The binder covered a face of β-strands on a bacterial DUF3168 domain-containing protein, where aromatic and aliphatic side chains lay between loops rich in glutamate and other polar residues. The binder was a nanobody, and its residues, like the target's, are numbered sequentially along the chain.

Target: MIDVTLNIANQLAEIVPDAIIYREQQEQSFEEPSFYIYEIQSNSKDELMDYQMRSHLYCVVWFPDSSLDDPGVKEQCENMRQKLLDEFSFIDGLQVKVLNKEAKINENTLNLTFKIRYRVTKPQENNQLKELQTNGGLKNG

Starting nanobody: QLQLVESGGGLVQAGGSMRLSCAASRNIDLYLMGWHRQAPGKQRELVAKILKGLIKYADSVKGRFTISRDNTKNTVYLQMNSLKVEDTAVYYCAASNPLDDTEYWGQGTQVTVSS

In silico complex, binder last:
């Protein structure tokens, strides 16, 4: 099972060391500055026999430190926007490119949306009893 | 287009309580929802915001106000307790979504706290 959100979080932590990163959906207060990662939608498209294409649309939210005024929250968001547009381009743990990055700043909060895509094989959903279908009944390679 | 309609404002004595509601015209699950207020002669300020499970309050209302939402009713609430005269303002509901290009605002509801 692939934990896409964890892989995104790990990549952000490489870009912003010591970042506080949230992914939980239960109601809670949070610290600033911080990231919040959530999935907007996912899609899958069945391909012939062995493969399924998975697409994920994600949002990475950056909350600036509202207690600071040098730099203030607007400048903090602008700086983080530039940093993510420049550096958040590949997710090492998934070996996929970050696609269609769009950064918007609303209500003193940075929102980065992006897509990732990867392919999985259907036998990965099931137990080992499917190995005859994978090796004997399906075309390799 | 998202429409926001605030309700629940009015006159209340200091120390009292009041609940504001913000009804949205569509599902608000992906929206950063917030309450802002503007007192006469002052700049509009954030009161509280909520995005899915994350909640943040302005220091001036922390411990007294509670933001919540009901996604089945597309409604965000602001429960205001221990009200002070300084809380007198027009309260606005705001929403933004990373997929929309526009911040959305309601028309505002007046809250007046008398001593």
């Amino acid at each position: 099972m692939i934990d896409v959100t964890l892989n995104i979080a790990n990549q952000l932590a490489e870009i912003v060391p010591d970042a506080i990163i949230y992914r939980e959906q239960q109601e809670q207060s949070f610290e600033e500055p911080s990231f919040y990662i959530y999935e907007i939608q996912s899609n899958s498209k069945d391909e012939l026999m062995d493969y399924q294409m998975r697409s994920h649309l994600y949002c990475v939210v950056w909350f600036p430190d509202s207690s600071l005024d040098d730099p203030g929250v607007k400048e903090q968001c602008e700086n983080m926007r530039q940093k993510l547009l420049d550096e958040f381009s590949f997710i090492d743990g998934l070996q996929v490119k970050v696609l269609n990055k769009e950064a918007k700043i609303n209500e003193n909060t940075l929102n980065l949306t992006f897509k990732i895509r990867y392919r999985v094989t259907k036998p990965q959903e099931n137990n080992q009893l499917k190995e005859l279908q994978t090796n004997g009944g399906l075309k390799n390679g | 287009q998202l429409q926001l309609v605030e309700s629940g404002g009015g006159l209340v004595q200091a120390g009292g309580s009041m609940r504001l509601s913000c009804a949205a015209s569509r599902n608000i699950d992906l929206y950063l929802m917030g309450w802002h207020r503007q007192a006469p002669g002052k700049q509009r300020e954030l009161v509280a915001k909520i995005l899915k499970g994350l909640i943040k309050y302005a220091d001036s209302v922390k411990g007294r106000f509670t933001i919540s939402r009901d996604n089945t009713k597309n409604t965000v609430y602001l429960q205001m307790n221990s009200l002070k005269v300084e809380d007198t303002a027009v309260y606005y509901c705001a929403a933004s979504n990373p997929l929309d290009d526009t911040e959305y605002w309601g028309q505002g509801t007046q809250v007046t706290v008398s001593s």

All structures and outcomes here were computed, and none was tested experimentally. The nanobody's CDR2 loop initially lay against target Gln28, Phe30 and Tyr36, while CDR3 reached target Ile40 and the stretch from Lys104 to Glu107. Each candidate was made from the best design so far, the baseline, and compared with it.

The first candidate combined L54H and D100T. Binder Leu54 had nestled among target Tyr22, Gln28, Phe30 and Tyr36, while Asp100 had grazed target Lys104. The pair was predicted to make a far looser binder than the baseline. No reliable pose emerged. A polar histidine may have suited the aromatic cluster poorly, though neither mutation was tested alone.

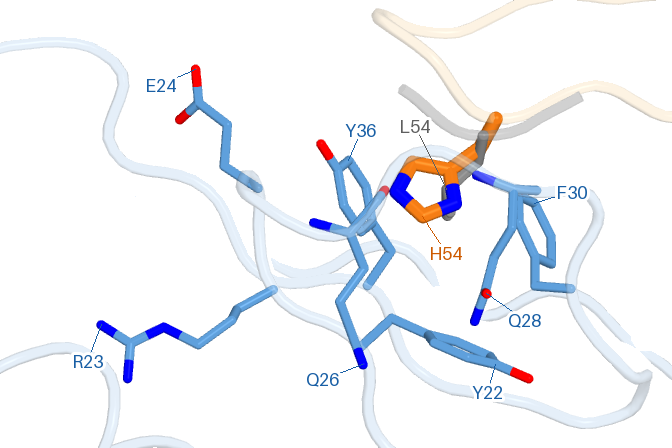
L54H near target Tyr22, Phe30 and Tyr36, with the old side chain gray, the new one orange and target residues blue. Dashes in these pictures mark polar contacts in a single prediction; only those that persist from model to model count as bonds in the text.

Next came G53D and S96Y. Binder Gly53 had formed a backbone hydrogen bond with target Gln28, and Ser96 had rested on target Asn106. Per the model, the mutations probably impaired recognition severely. The binder could not be placed with confidence, perhaps because one or both sites lacked room for a larger residue.

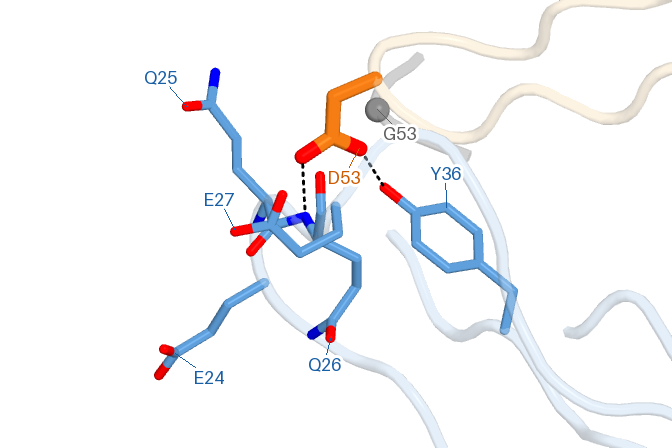
G53D beside target Glu24, Glu27 and Tyr36.

S96N altered only the serine lying against target Asn106. This variant was expected to bind worse. The asparagine merely brushed target Asn106 and Glu107, and CDR2 lost packing against target Tyr22 and Glu27. Even modest added bulk here may have shifted how the binder sat.

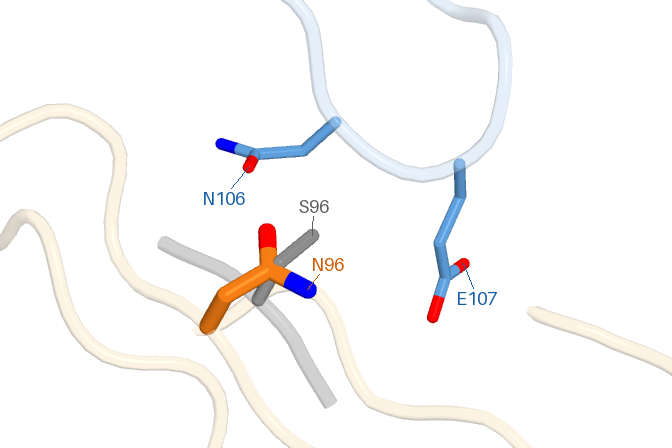
S96N with target Asn106 and Glu107.

I55S replaced an isoleucine that leaned on target Glu27 and paired, backbone to backbone, with target Gln28. In the prediction, the binder became neither tighter nor looser, and the baseline stayed. Serine gave up the packing but kept the pairing and extended it to target Phe30, suggesting an even trade.

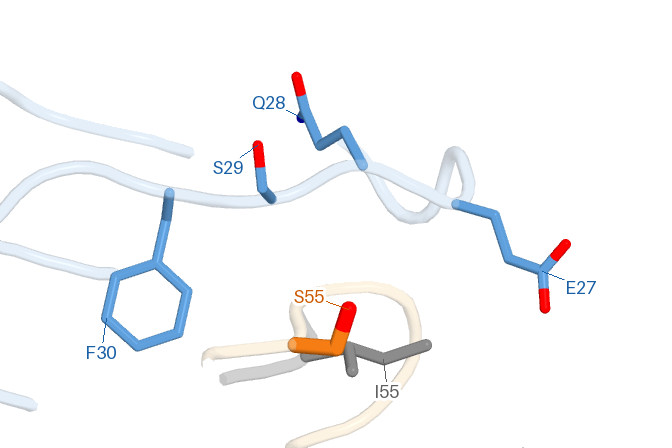
I55S along target residues Glu27 to Phe30.

D100K and D101Q changed neighboring aspartates, the first skimming target Lys104 and the second forming a salt bridge with it. The model indicated that recognition probably suffered greatly, and it offered no trustworthy pose. Turning an acidic loop tip positive beside a lysine plausibly replaced attraction with repulsion.

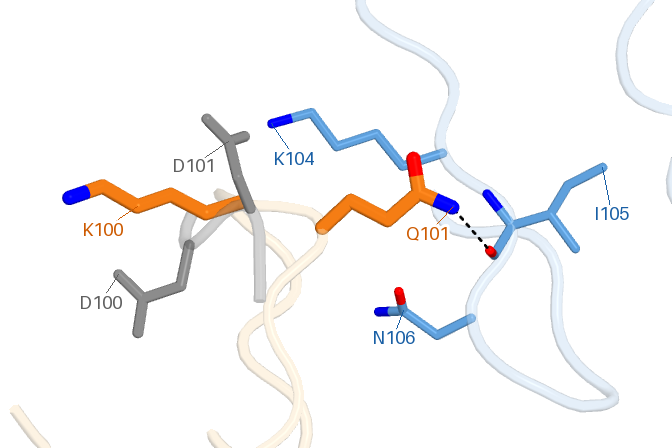
D100K and D101Q near target Lys104, Ile105 and Asn106.

I55V and S96T revisited the isoleucine beside target Glu27 and Gln28 and the serine on target Asn106. The variant was predicted to bind worse. Its placement was too uncertain to interpret, though the result fitted a preference for a small residue at binder position 96.

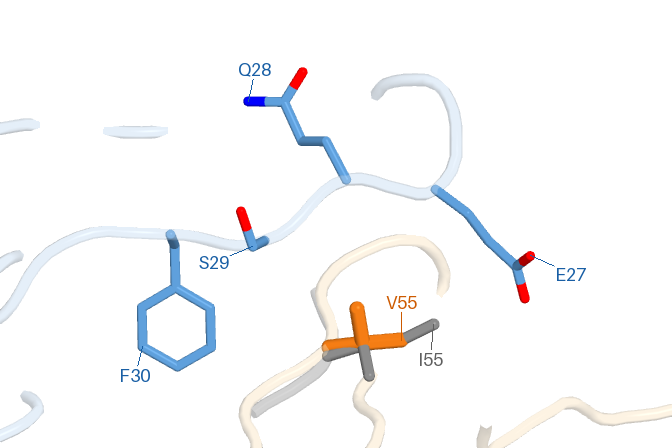
I55V beside target Glu27, Gln28 and Phe30.

L32F came with T102V. Binder Leu32, in CDR1, had lightly touched target Glu107 and Thr109, and binder Thr102 had no lasting contact. Modelled binding was looser. Phenylalanine only skirted target Tyr38, Val61 and Asn111, and valine found no steady partner. CDR2 lost contacts with target Phe63, Val61 and Gln28, as though the binder had been nudged aside.

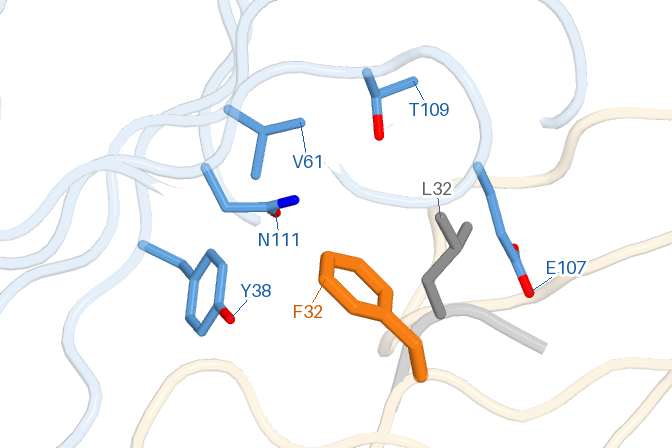
L32F among target Tyr38, Val61, Thr109 and Asn111.

I50T and D100E changed residues at the fringe of the interface, near target Glu27 and Lys104 respectively. Per the model, they probably enhanced recognition, and both entered the baseline. Threonine made no steady contact, and glutamate just reached target Lys104 and Asn106. However, binder Ser96 gained hydrogen bonds to target Glu107, against which binder Glu103 now packed, so the benefit may have been indirect.

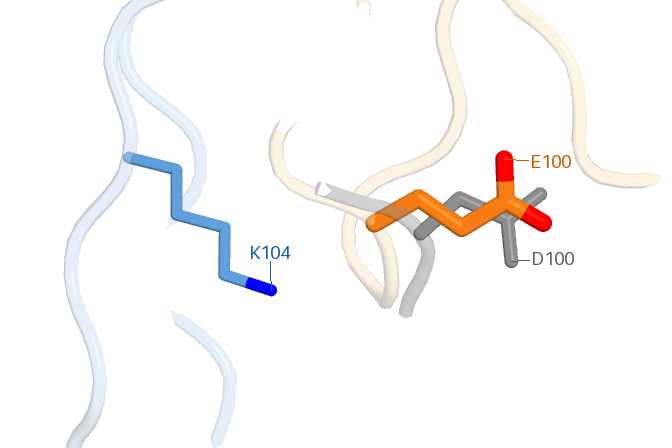
D100E next to target Lys104.

I55T and D101E were then applied to the isoleucine at target Glu27 and Gln28 and the aspartate bridging to target Lys104. This variant was computed to bind worse. Threonine hydrogen-bonded to the backbone of target Gln28, and glutamate kept the salt bridge. Binder Ser96 lost its new bonds to target Glu107, but the mutated sites themselves offered no explanation.

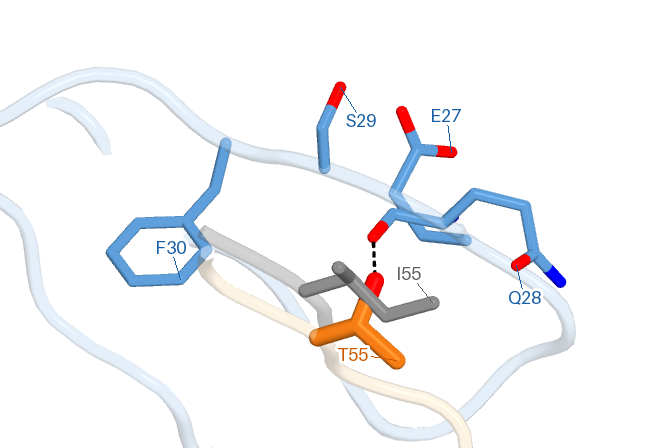
I55T alongside target Glu27, Gln28 and Ser29.

K56F was paired with E103Q. Binder Lys56 had lain against target Phe30 and Glu32, while Glu103 had contacted target Asn106 and Glu107, hydrogen-bonding to the latter's backbone. The predicted result was a looser binder. Phenylalanine kept the lysine's packing partners, but glutamine retained only the packing on target Glu107. Binder Lys49 traded its salt bridge with target Glu32 for a hydrogen bond to target Thr109, and binder Leu32 and Leu51 lost packing. These scattered losses may have added up.

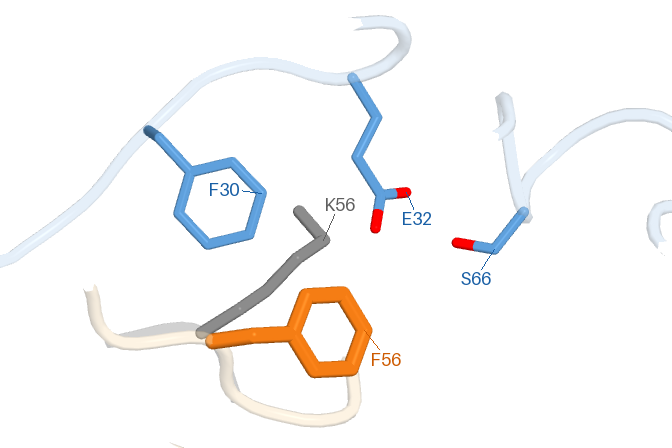
K56F with target Phe30, Glu32 and Ser66.

K56F returned at the same site alongside L99F, which replaced a leucine that touched target Ile40 and bonded through its backbone to target Lys104. According to the model, recognition probably improved, and both mutations were carried forward. Binder Phe56 lay on target Phe30 and Glu32, while Phe99 spread across target Ile40, Leu57 and Thr113. Broader hydrophobic contact may have outweighed the loss of binder Ser96's bonds to target Glu107, though neither ring could be credited alone.

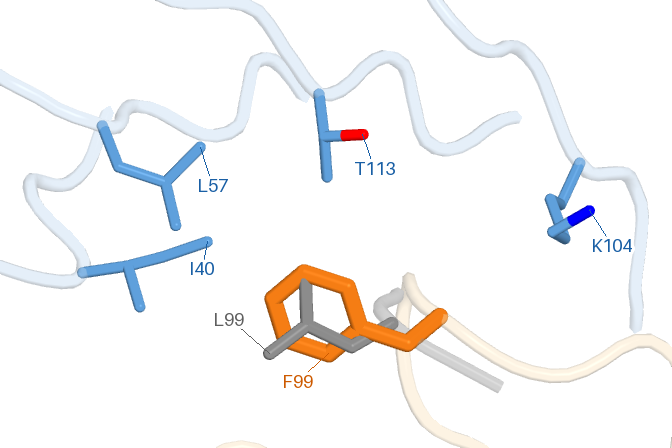
L99F near target Ile40, Leu57 and Thr113.

D101E was now tried by itself, lengthening the acid that paired with target Lys104. The variant was predicted to bind better and became the baseline. Still resting on that lysine, glutamate formed a salt bridge with target Arg81 and a hydrogen bond to the backbone of target Ile105. The backbone of binder Asn97 also bonded to target Asn106. Extra reach likely helped, but the earlier setback alongside I55T suggested that its value depended on the surrounding sequence.

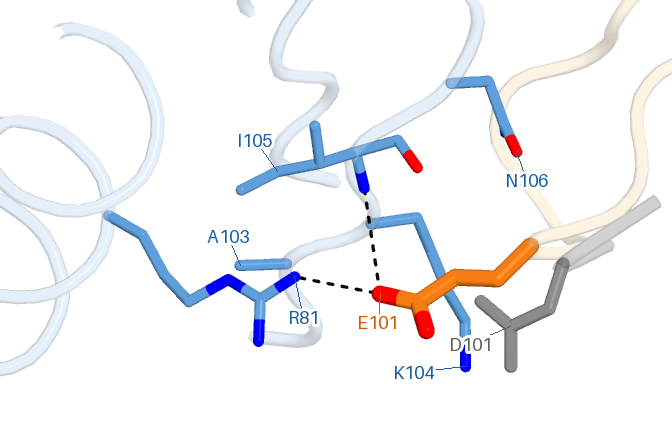
D101E among target Arg81, Lys104 and Ile105.

I55T and E103Q were combined next, replacing the isoleucine at target Glu27 and Gln28 and the glutamate at target Asn106 and Glu107. They were expected to make the binder tighter, and both were kept. The threonine's backbone paired with target Gln28 and Phe30, while glutamine kept only glancing contact, and binder Leu54 lost packing on target Phe63. Longer backbone pairing, or less negative charge near target Glu107, may have helped. Both mutations had appeared in rejected candidates, again pointing to context.

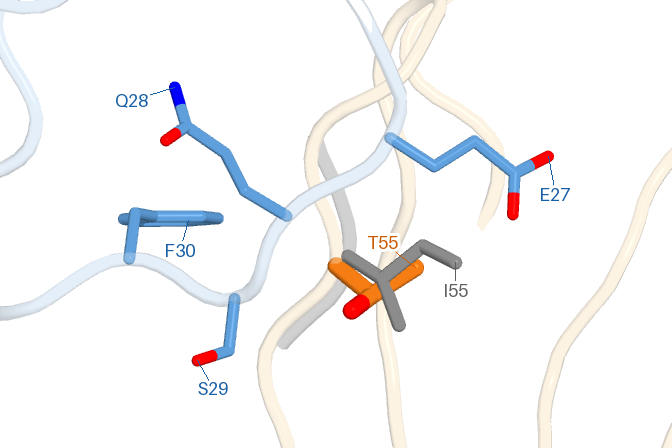
I55T beside target Gln28 and Phe30.

L30F and E100D altered a CDR1 leucine resting on target Tyr38 and a glutamate whose backbone bonded to target Asn106. Per the model, they probably impaired recognition. Phenylalanine added contact with target Ile40 and aspartate preserved the bond, so the contacts did not explain the decline.

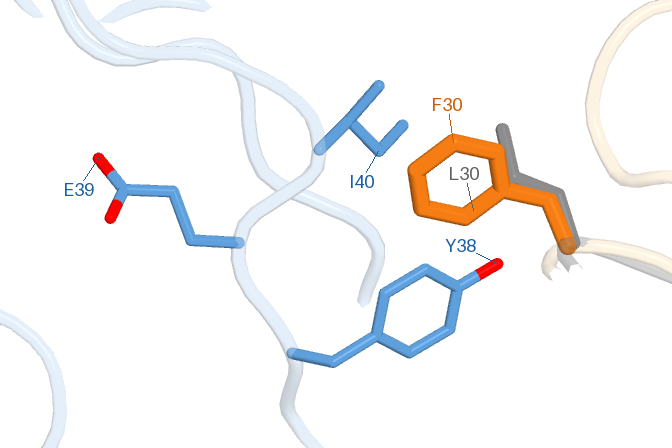
L30F near target Tyr38 and Ile40.

F56S and F99L replaced the ring lying on target Phe30 and Glu32 and the ring on target Ile40 and Thr113. The variant was computed to bind far worse. Serine still touched target Phe30 and hydrogen-bonded to Glu32, while leucine reached only target Ile40. Despite new contacts at target Glu107 and Thr109, CDR2 lost its salt bridge to target Glu32, packing on Tyr22 and backbone pairing with Phe30. One or both rings probably helped seat the whole interface.

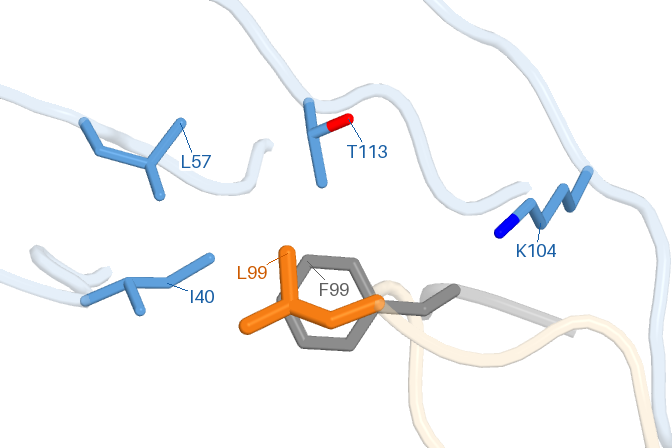
F99L with target Ile40, Leu57 and Thr113.

E101L replaced the glutamate that lay on target Lys104 and bonded to the backbone of target Ile105. The prediction was for a looser binder. Leucine kept the packing and its backbone bonded to target Asn106, but the bond to target Ile105 disappeared, as did that between binder Asn97 and target Asn106. Packing alone apparently could not stand in for the carboxylate.

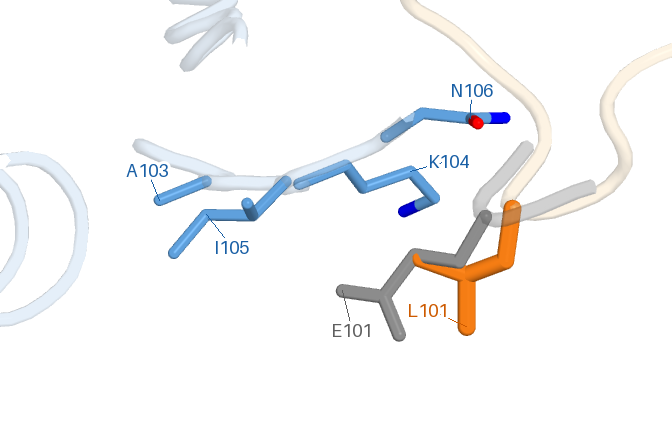
E101L beside target Lys104, Ile105 and Asn106.

The best design overall carried I50T, I55T, K56F, L99F, D100E, D101E and E103Q. It was predicted to bind far better than the starting nanobody, with a confidently modelled interface.

Final nanobody: QLQLVESGGGLVQAGGSMRLSCAASRNIDLYLMGWHRQAPGKQRELVAKTLKGLTFYADSVKGRFTISRDNTKNTVYLQMNSLKVEDTAVYYCAASNPFEETQYWGQGTQVTVSS

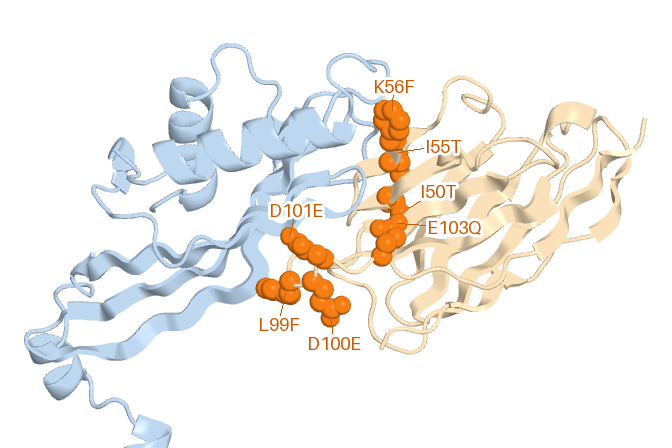
The final complex, with the target pale blue, the binder pale orange and side chains that differ from the start as orange spheres.

Taken together, the predictions favored hydrophobic cover for the target's strands, with polar contacts along the edges. In CDR2, that meant Leu51 and Leu54 around target Tyr36, Phe56 on target Phe30, and Lys49 and Lys52 opposite target Glu32 and Glu24. Binder Gly53 and Thr55 paired with the target backbone, and position 55 did not need a large side chain. In CDR3, the predictions favored Pro98 on target Cys59, Phe99 on target Ile40, a small serine at binder position 96, and acids at 100 and 101, particularly Glu101. That loop's backbone also hydrogen-bonded to target Asn106.

The changes to avoid were enlarging binder Ser96 and making Glu101 hydrophobic. On the less direct evidence of paired mutations, the predictions also disfavored replacing binder Gly53 or Leu54, adding phenylalanine to CDR1, making the CDR3 tip positive, and removing the aromatic rings at binder positions 56 and 99.